User: The target is WD repeat-containing protein 44-like from Mesangiospermae, possibly a single domain of it: MNGFFGSDGDFMESPVTCVQFNPVNDKYFISGSIDGKVRIWEIPHCQVVDWTDVREIVTAVCYQPDGQGGIVGSMTGNCRFYDASDNHLQLVKQICLQGKKKSPGKRITGFQFSPSDPTKLMVTSADSQVRILDGFDVIFKYRGGCSTPISCH

The starting design is a 91-residue minibinder: SNKILAIKRIPLGENIFQLIILLPNGSQSVTIIEAKSADEFVEKAQKEVEKFLKKNGLGKYAEEAKEAVKKRFGKIPHDSLISHAILFKMN

Predicted starting complex, target first:
């Protein structure tokens, strides 16, 4: 079983950096890895259903709230939006949240959909910037006084 | 069946980490851990993982899950800015 560490003993695998269970179907989850791969897994069999290679370290993943899409953030500040219908990943859009300017901390650190408005996505990066997206458009940009993303429990 | 446990180590700043422990059914624990070394982080994370598993009726997996935490999170350089996760299979 690639990507797992468990009670059946030790096995070596590429480090997983991010993971989220499907919010509407708990038999699936999405993971990202240092190896640049994004994988969708089926839990009963611990099998990879589909994967894609973004060719850079993956640093954040999440499902759309309806479970039919995936969002992938990477080391260089790219956000990739996928259709995940039938648990198959197809790239829909790629945006770069960092301009070409020299900027440390381009790494995407997290995603959070608004609990009150699931059309709005908060994206955090290591430079303490927080962006609000409506679809593929950045509609607000904030620079925080701390580097901690605000979590909605 | 809850056959997978996810354990996430998220660096927040110098010596400050978010530990997230979650199950597919939505049960989770979110804690902030202050640790000055990888060993200190591992020790505190092991306590939180054991507490979570016992609370969720999964205590029989606690010792193996704590070993997974040590083996996986103990190897991460303390100054690493990259988040890491363990996917722990429970048979």
């Amino acid at each position: 079983m690639n990507g797992f560490f468990g009670s059946d003993g030790d096995f070596m695998e590429s480090p997983v950096t991010c993971v989220q269970f499907n919010p509407v179907n708990d038999k699936y989850f999405i993971s990202g890895s240092i190896d640049g791969k994004v994988r969708i897994w089926e839990i009963p069999h611990c099998q990879v259903v589909d994967w894609t290679d973004v060719r850079e370290i993956v640093t954040a993943v999440c499902y759309q709230p309806d479970g039919q899409g995936g969002i992938v953030g990477s080391m260089t500040g790219n956000c990739r939006f996928y259709d995940a219908s039938d648990n198959h990943l197809q790239l829909v859009k790629q945006i770069c949240l960092q301009g070409k300017k020299k900027s440390p901390g381009k790494r995407i650190t997290g995603f959070q959909f608004s609990p009150s408005d699931p059309t709005k996505l908060m994206v955090t990066s290591a430079d303490s910037q927080v962006r609000i997206l409506d679809g593929f458009d950045v509609i607000f940009k904030y620079r925080g006084g701390c580097s901690t993303p605000i979590s909605c429990h | 069946s809850n056959k997978i446990l996810a354990i996430k180590r998220i660096p927040l700043g110098e010596n400050i980490f978010q530990l997230i422990i979650l199950l597919p059914n939505g049960s989770q624990s979110v804690t902030i851990i202050e640790a000055k070394s990888a060993d200190e982080f591992v020790e505190k994370a092991q306590k939180e993982v054991e507490k979570f598993l016992k609370k969720n009726g999964l205590g029989k997996y606690a010792e193996e899950a704590k070993e997974a935490v040590k083996k996986r999170f103990g190897k991460i350089p303390h100054d690493s800015l990259i988040s890491h996760a363990i996917l722990f299979k429970m048979n």

Where do they meet?

Reply: The binder's first two strands lie against a hydrophobic patch that includes target Phe21 and Ile43. Its fourth strand forms backbone hydrogen bonds with the target's N-terminal stretch, and the preceding loop reaches target Thr17 and Arg107. Every structure and binding outcome here is a model's prediction, with no experimental measurement behind it.

User: What does Pro24Arg/Glu64Lys/Leu81Asp do to the binder?

Reply: Loop residue Pro24 rests on target Phe21 and Ile43, Glu64 in the second helix meets target Ser7, and loop residue Leu81 hydrogen-bonds through its backbone to target Arg107. The mutant ranks far lower, so the start remains the working design. It has no reliable placement on the target. A charge beside the hydrophobic patch may be costly, but the three effects cannot be separated.

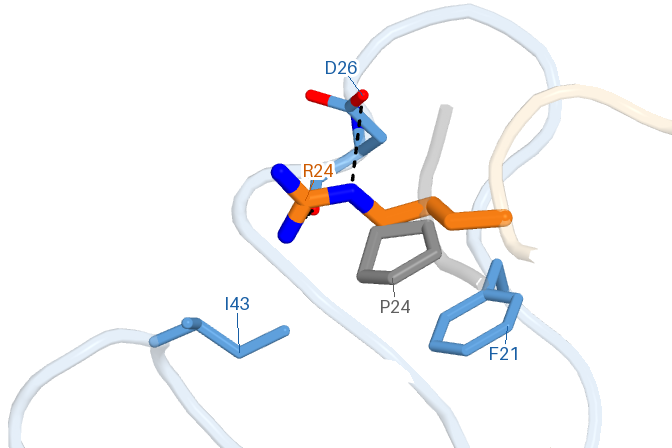
Pro24Arg is shown with the old side chain in gray, the new one in orange, and target Phe21, Asp26 and Ile43 in blue. These views use one predicted model apiece and draw its polar contacts as dashes; some don't hold up in repeat predictions, and the text doesn't count them.

User: What about Glu64Trp alone?

Reply: Replacing the glutamate beside target Ser7 with tryptophan is predicted to weaken binding greatly. The model cannot settle on a complex, perhaps because the large ring crowds the target's N-terminal loop.

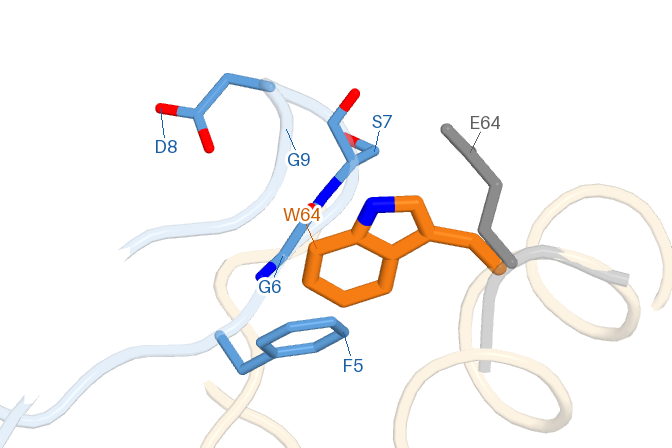
Glu64Trp is overlaid on the earlier design's pose near target Phe5, Ser7 and Asp8.

User: How does Ala6Lys fare?

Reply: Ala6, in the first strand, sits against target Phe21. The mutation is predicted to be very harmful, leaving no dependable binding mode. A methyl group fits closely against an aromatic ring, where a long, charged chain probably lacks room.

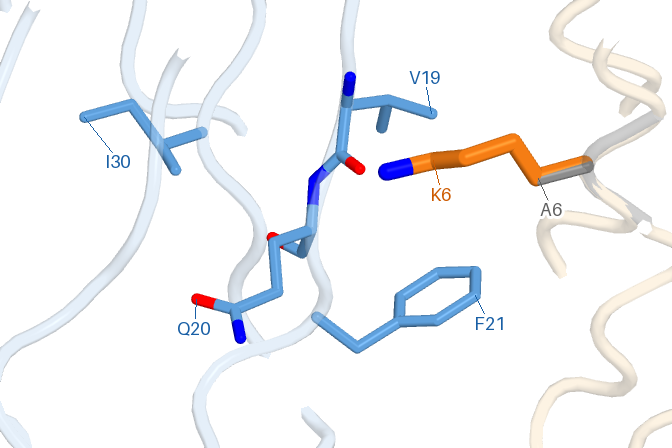
Ala6Lys is overlaid on the earlier pose beside target Val19 and Phe21.

User: And Glu64Leu?

Reply: This again replaces the helix residue touching target Ser7, and it ranks lower. Leu64 only grazes target Asp8, while binder Lys89 gains a contact with target Phe5. A hydrophobic side chain may be a poor match for this polar stretch.

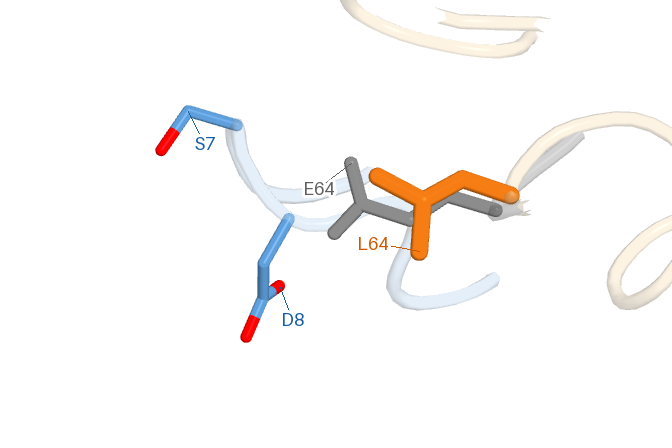
Glu64Leu appears with target Ser7 and Asp8.

User: What happens with Glu64Ser?

Reply: Exchanging the same glutamate near target Ser7 for serine is predicted to strengthen binding, and this mutant becomes the working design. Ser64 just brushes target Asp8, while binder Leu12, Tyr61 and Asn91 gain contacts with target Pro149, Asp8 and Ser7, respectively. The fourth strand also changes partners, pairing with target Gly9 and Phe11 instead of Phe5 and Ser7. A small, neutral, polar residue may let the acidic target loop settle more comfortably than glutamate, leucine or tryptophan does.

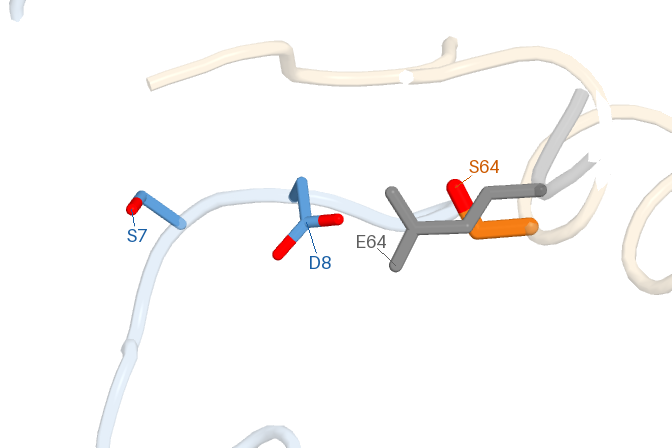
Glu64Ser appears with target Ser7 and Asp8.

User: What does Lys89Tyr do on that background?

Reply: Lys89, in the fourth strand, pairs its backbone with target Gly9 and touches target Phe11 and Cys46. Tyrosine ranks much lower, with no trustworthy arrangement of the two chains. It could form the same backbone bond, so its rigid bulk or the lost charge is the likelier problem.

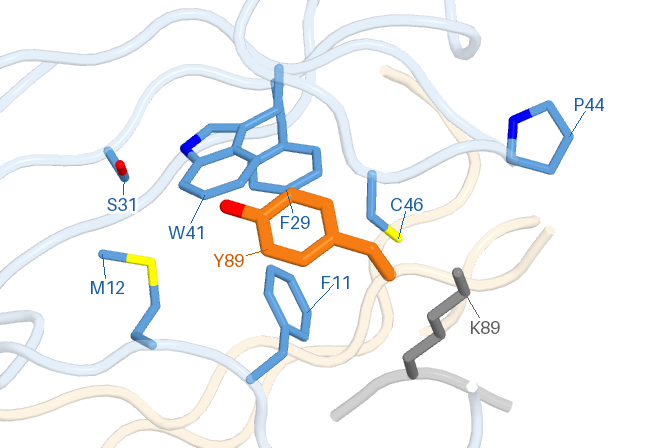
Lys89Tyr is overlaid on the earlier pose among target Phe11, Pro44 and Cys46.

User: How about Ala6Ile/Gln18Ile/Ile82Glu?

Reply: Ala6 meets target Phe21, Gln18 in the second strand skims target Pro149 and Cys152, and loop residue Ile82 lies against target Thr17 and Met75. Together the mutations are predicted to weaken binding sharply, and the new contacts are uncertain. Crowding at position 6 or charging the nonpolar contact at 82 could contribute, though neither is isolated.

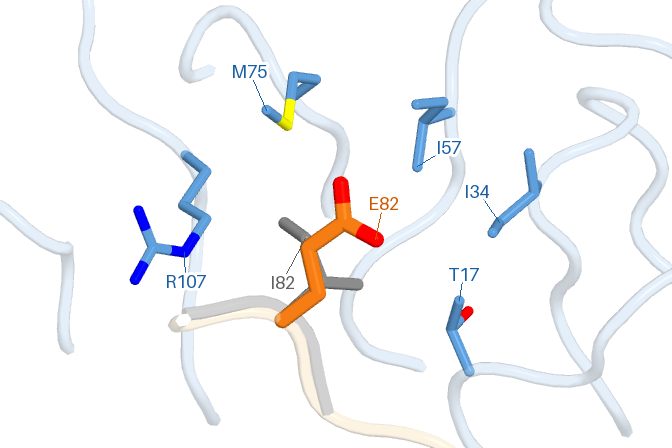
Ile82Glu is overlaid on the earlier pose near target Thr17, Ile34 and Met75.

User: What is the prediction for Leu87Asn?

Reply: Leu87, in the fourth strand, shares a backbone hydrogen bond with target Phe11 and nestles among target Phe11, Met12, Val16, Val19 and Phe29. Asparagine is predicted to be very harmful, and the binder cannot be placed reliably. Its amide would probably give up water without finding polar partners in this hydrophobic pocket.

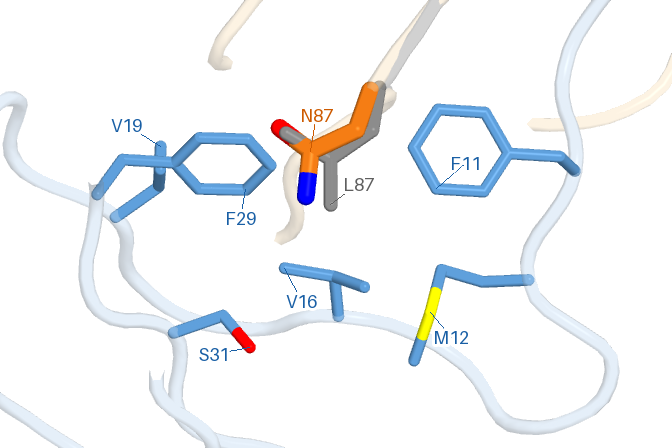
Leu87Asn is overlaid on the earlier pose among target Phe11, Met12, Val19 and Phe29.

User: And its neighbour, with Phe88Trp?

Reply: Phe88 lies over target Gly9. The mutant ranks far below the working design and yields no convincing complex. Contact with glycine brings a ring close to the target's backbone, so there may be little space for a larger one.

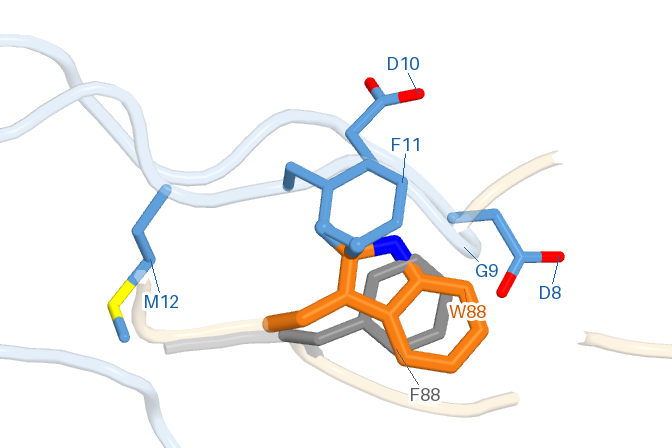
Phe88Trp appears with target Gly9, Asp10 and Phe11.

User: What follows from Ile10Lys?

Reply: Ile10, in the first strand, touches target Cys152. Lysine is predicted to weaken binding greatly, and its contacts cannot be read with confidence. Isoleucine is nonpolar and favors strands, and losing either property might matter.

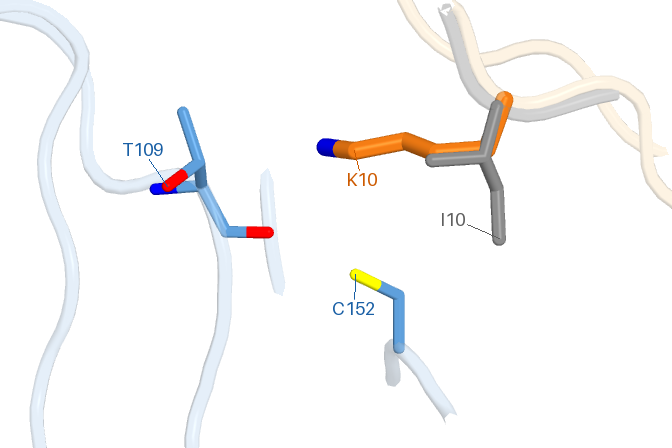
Ile10Lys is overlaid on the earlier pose near target Thr109 and Cys152.

User: How does Ile4Val/Ile10Arg/Leu81Glu compare?

Reply: Ile4, in the first strand, fits among target Phe11, Phe21, Phe29, Ile43 and Cys46. Ile10 meets target Cys152, and the Leu81 backbone bonds to target Arg107. This combination ranks much lower, without a well-defined interface. A positive charge at position 10 is a plausible cause, given the lysine result, but the other mutations may contribute.

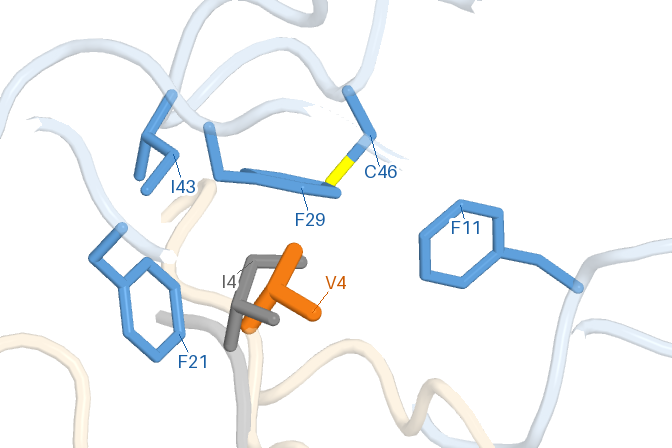
Ile4Val is overlaid on the earlier pose among target Phe11, Phe21, Phe29 and Ile43.

User: What about Gln18Leu/Lys71Arg/Leu81Tyr?

Reply: Gln18 lightly contacts target Pro149 and Cys152, Lys71 in the second helix just reaches target Asp10, and Leu81 has its backbone bond to target Arg107. The set is predicted to be highly harmful. No dependable complex emerges, and the earlier contacts do not explain why.

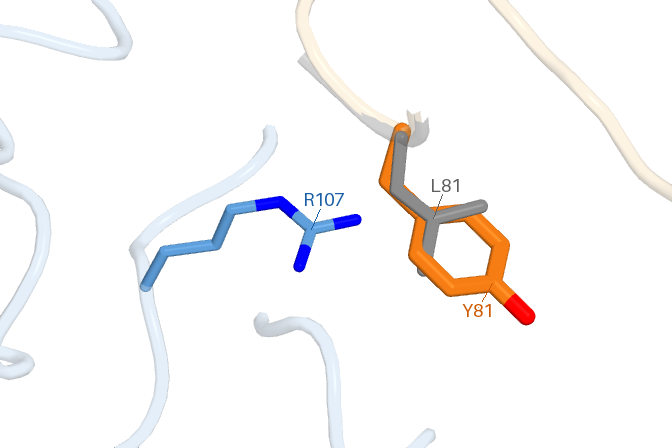
Leu81Tyr is overlaid on the earlier pose beside target Arg107.

User: What does Ser83Ala do?

Reply: Ser83, in the loop before the fourth strand, makes only glancing contact with target Val16 and Thr17. Alanine ranks far lower and leaves the binder's position unresolved. Such faint contacts do not account for the drop, although a change in the loop's preferred shape might.

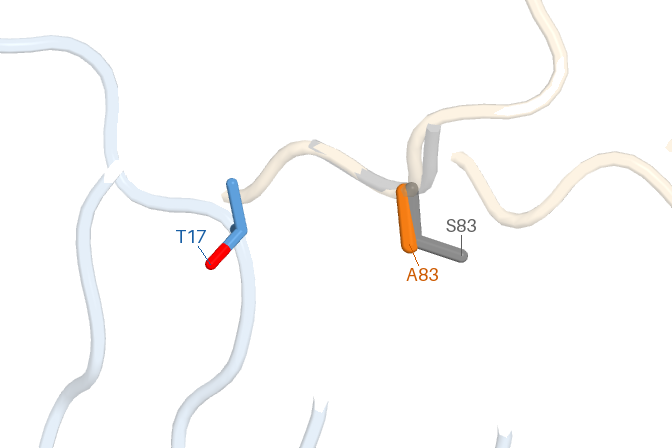
Ser83Ala is overlaid on the earlier pose beside target Thr17.

User: And Leu81Asp/Ser83Ala/Lys89Pro?

Reply: Leu81 bonds to target Arg107, Ser83 brushes target Val16 and Thr17, and Lys89 pairs with target Gly9 while touching target Phe11 and Cys46. Predicted binding is much weaker, with no clear docking arrangement. Proline lacks the backbone NH used in strand pairing, but Ser83Ala alone already causes a large drop, so proline's share is unknown.

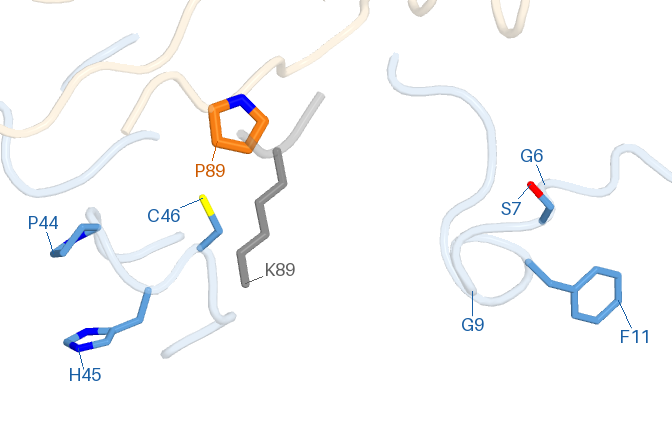
Lys89Pro appears with target Gly9, Phe11 and Cys46.

User: How does Ile4Leu/Leu22Ser/Ser83Pro fare?

Reply: Ile4 occupies the hydrophobic patch around target Phe21, Leu22 in the second strand touches that same ring, and Ser83 skims target Val16 and Thr17. The mutant ranks higher, so all three mutations join Glu64Ser in the working design.

Leu4 keeps target Phe11, Phe21, Phe29 and Ile43 but loses Cys46. Ser22 still meets target Phe21, and Pro83 rests against target Thr17 and Thr59. Target Arg107 gains a hydrogen bond with the backbone of binder Pro11 and a packing contact with binder Leu81. Binder Leu12 trades target Pro149 for Thr109, while binder Leu87 and Lys89 lose contact with target Val16 and Phe11, respectively. Proline may brace the loop and fill space in a way alanine cannot, though no single mutation can take the credit.

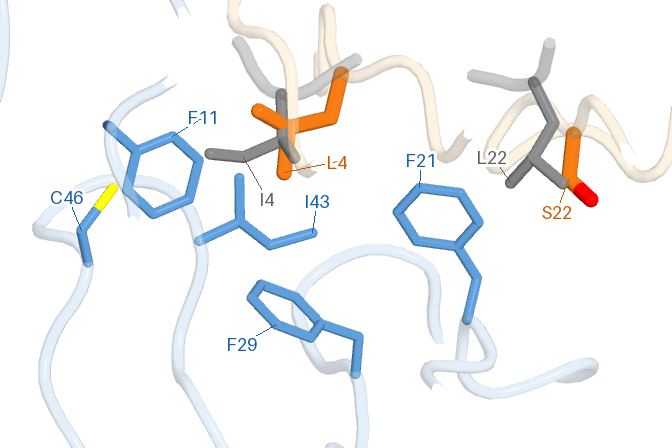
Ile4Leu and Leu22Ser appear with target Phe11, Phe21, Phe29 and Ile43.

User: What happens with Lys8Gln?

Reply: Lys8, in the first strand, lies against target Val19 and hydrogen-bonds to its backbone. Glutamine is predicted to be helpful and is carried forward. It makes the same contacts, so these do not explain the gain. Possibly a neutral amide is easier to shield from water than a charged amine.

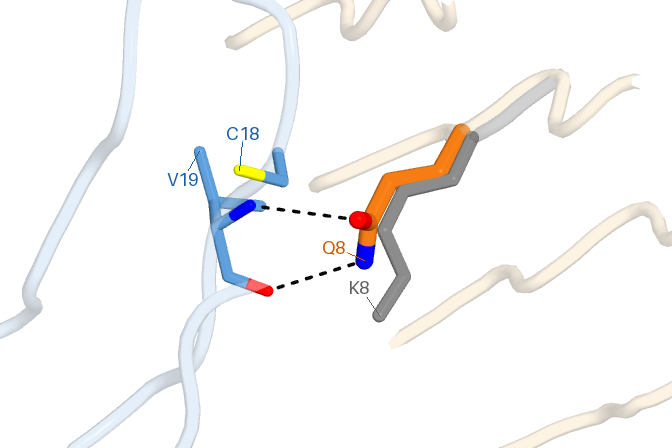
Lys8Gln appears with target Cys18 and Val19.

User: Which design ranks highest overall?

Reply: The one carrying Ile4Leu/Lys8Gln/Leu22Ser/Glu64Ser/Ser83Pro ranks far above the start and has a confidently predicted interface. Its sequence is: SNKLLAIQRIPLGENIFQLIISLPNGSQSVTIIEAKSADEFVEKAQKEVEKFLKKNGLGKYAESAKEAVKKRFGKIPHDSLIPHAILFKMN

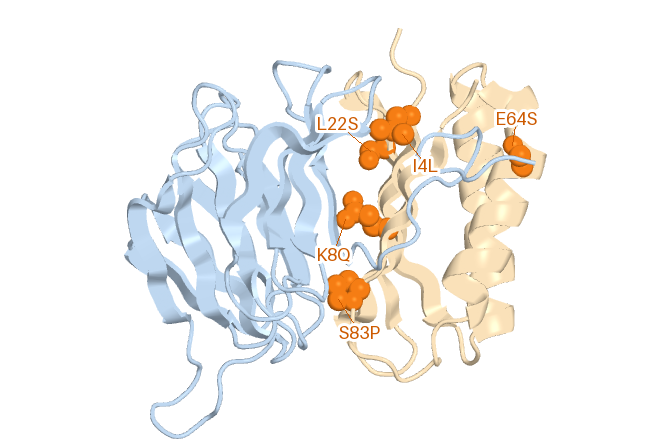
The whole final complex is shown with the target in pale blue, the binder in pale orange, and side chains that differ from the start as orange spheres.

User: What does this target want from a binder?

Reply: The predictions favor a hydrophobic centre framed by backbone hydrogen bonds. Binder Leu4 and Leu87 supply aliphatic side chains to the target's cluster of Phe11, Phe21 and Phe29, while the compact Ala6, Ser22 and Pro24 surround target Phe21. Binder Ala85, Leu87 and Lys89 pair with the backbones of target Val16, Phe11 and Gly9. At the edges, the backbones of binder Pro11 and Leu81 hold target Arg107, and binder Arg72 forms a salt bridge with target Asp10.

On the binder, the predictions also favor a neutral hydrogen-bonding residue at 8, a small polar one at 64, and proline at 83, at least alongside Leu4 and Ser22. They argue against lysine at 6 or 10, bulky hydrophobic residues at 64, alanine at 83, a polar amide at 87, tryptophan at 88 and tyrosine at 89. Replacements at 18, 24, 71, 81 and 82 appear only in lower-ranking combinations, so their individual effects remain open.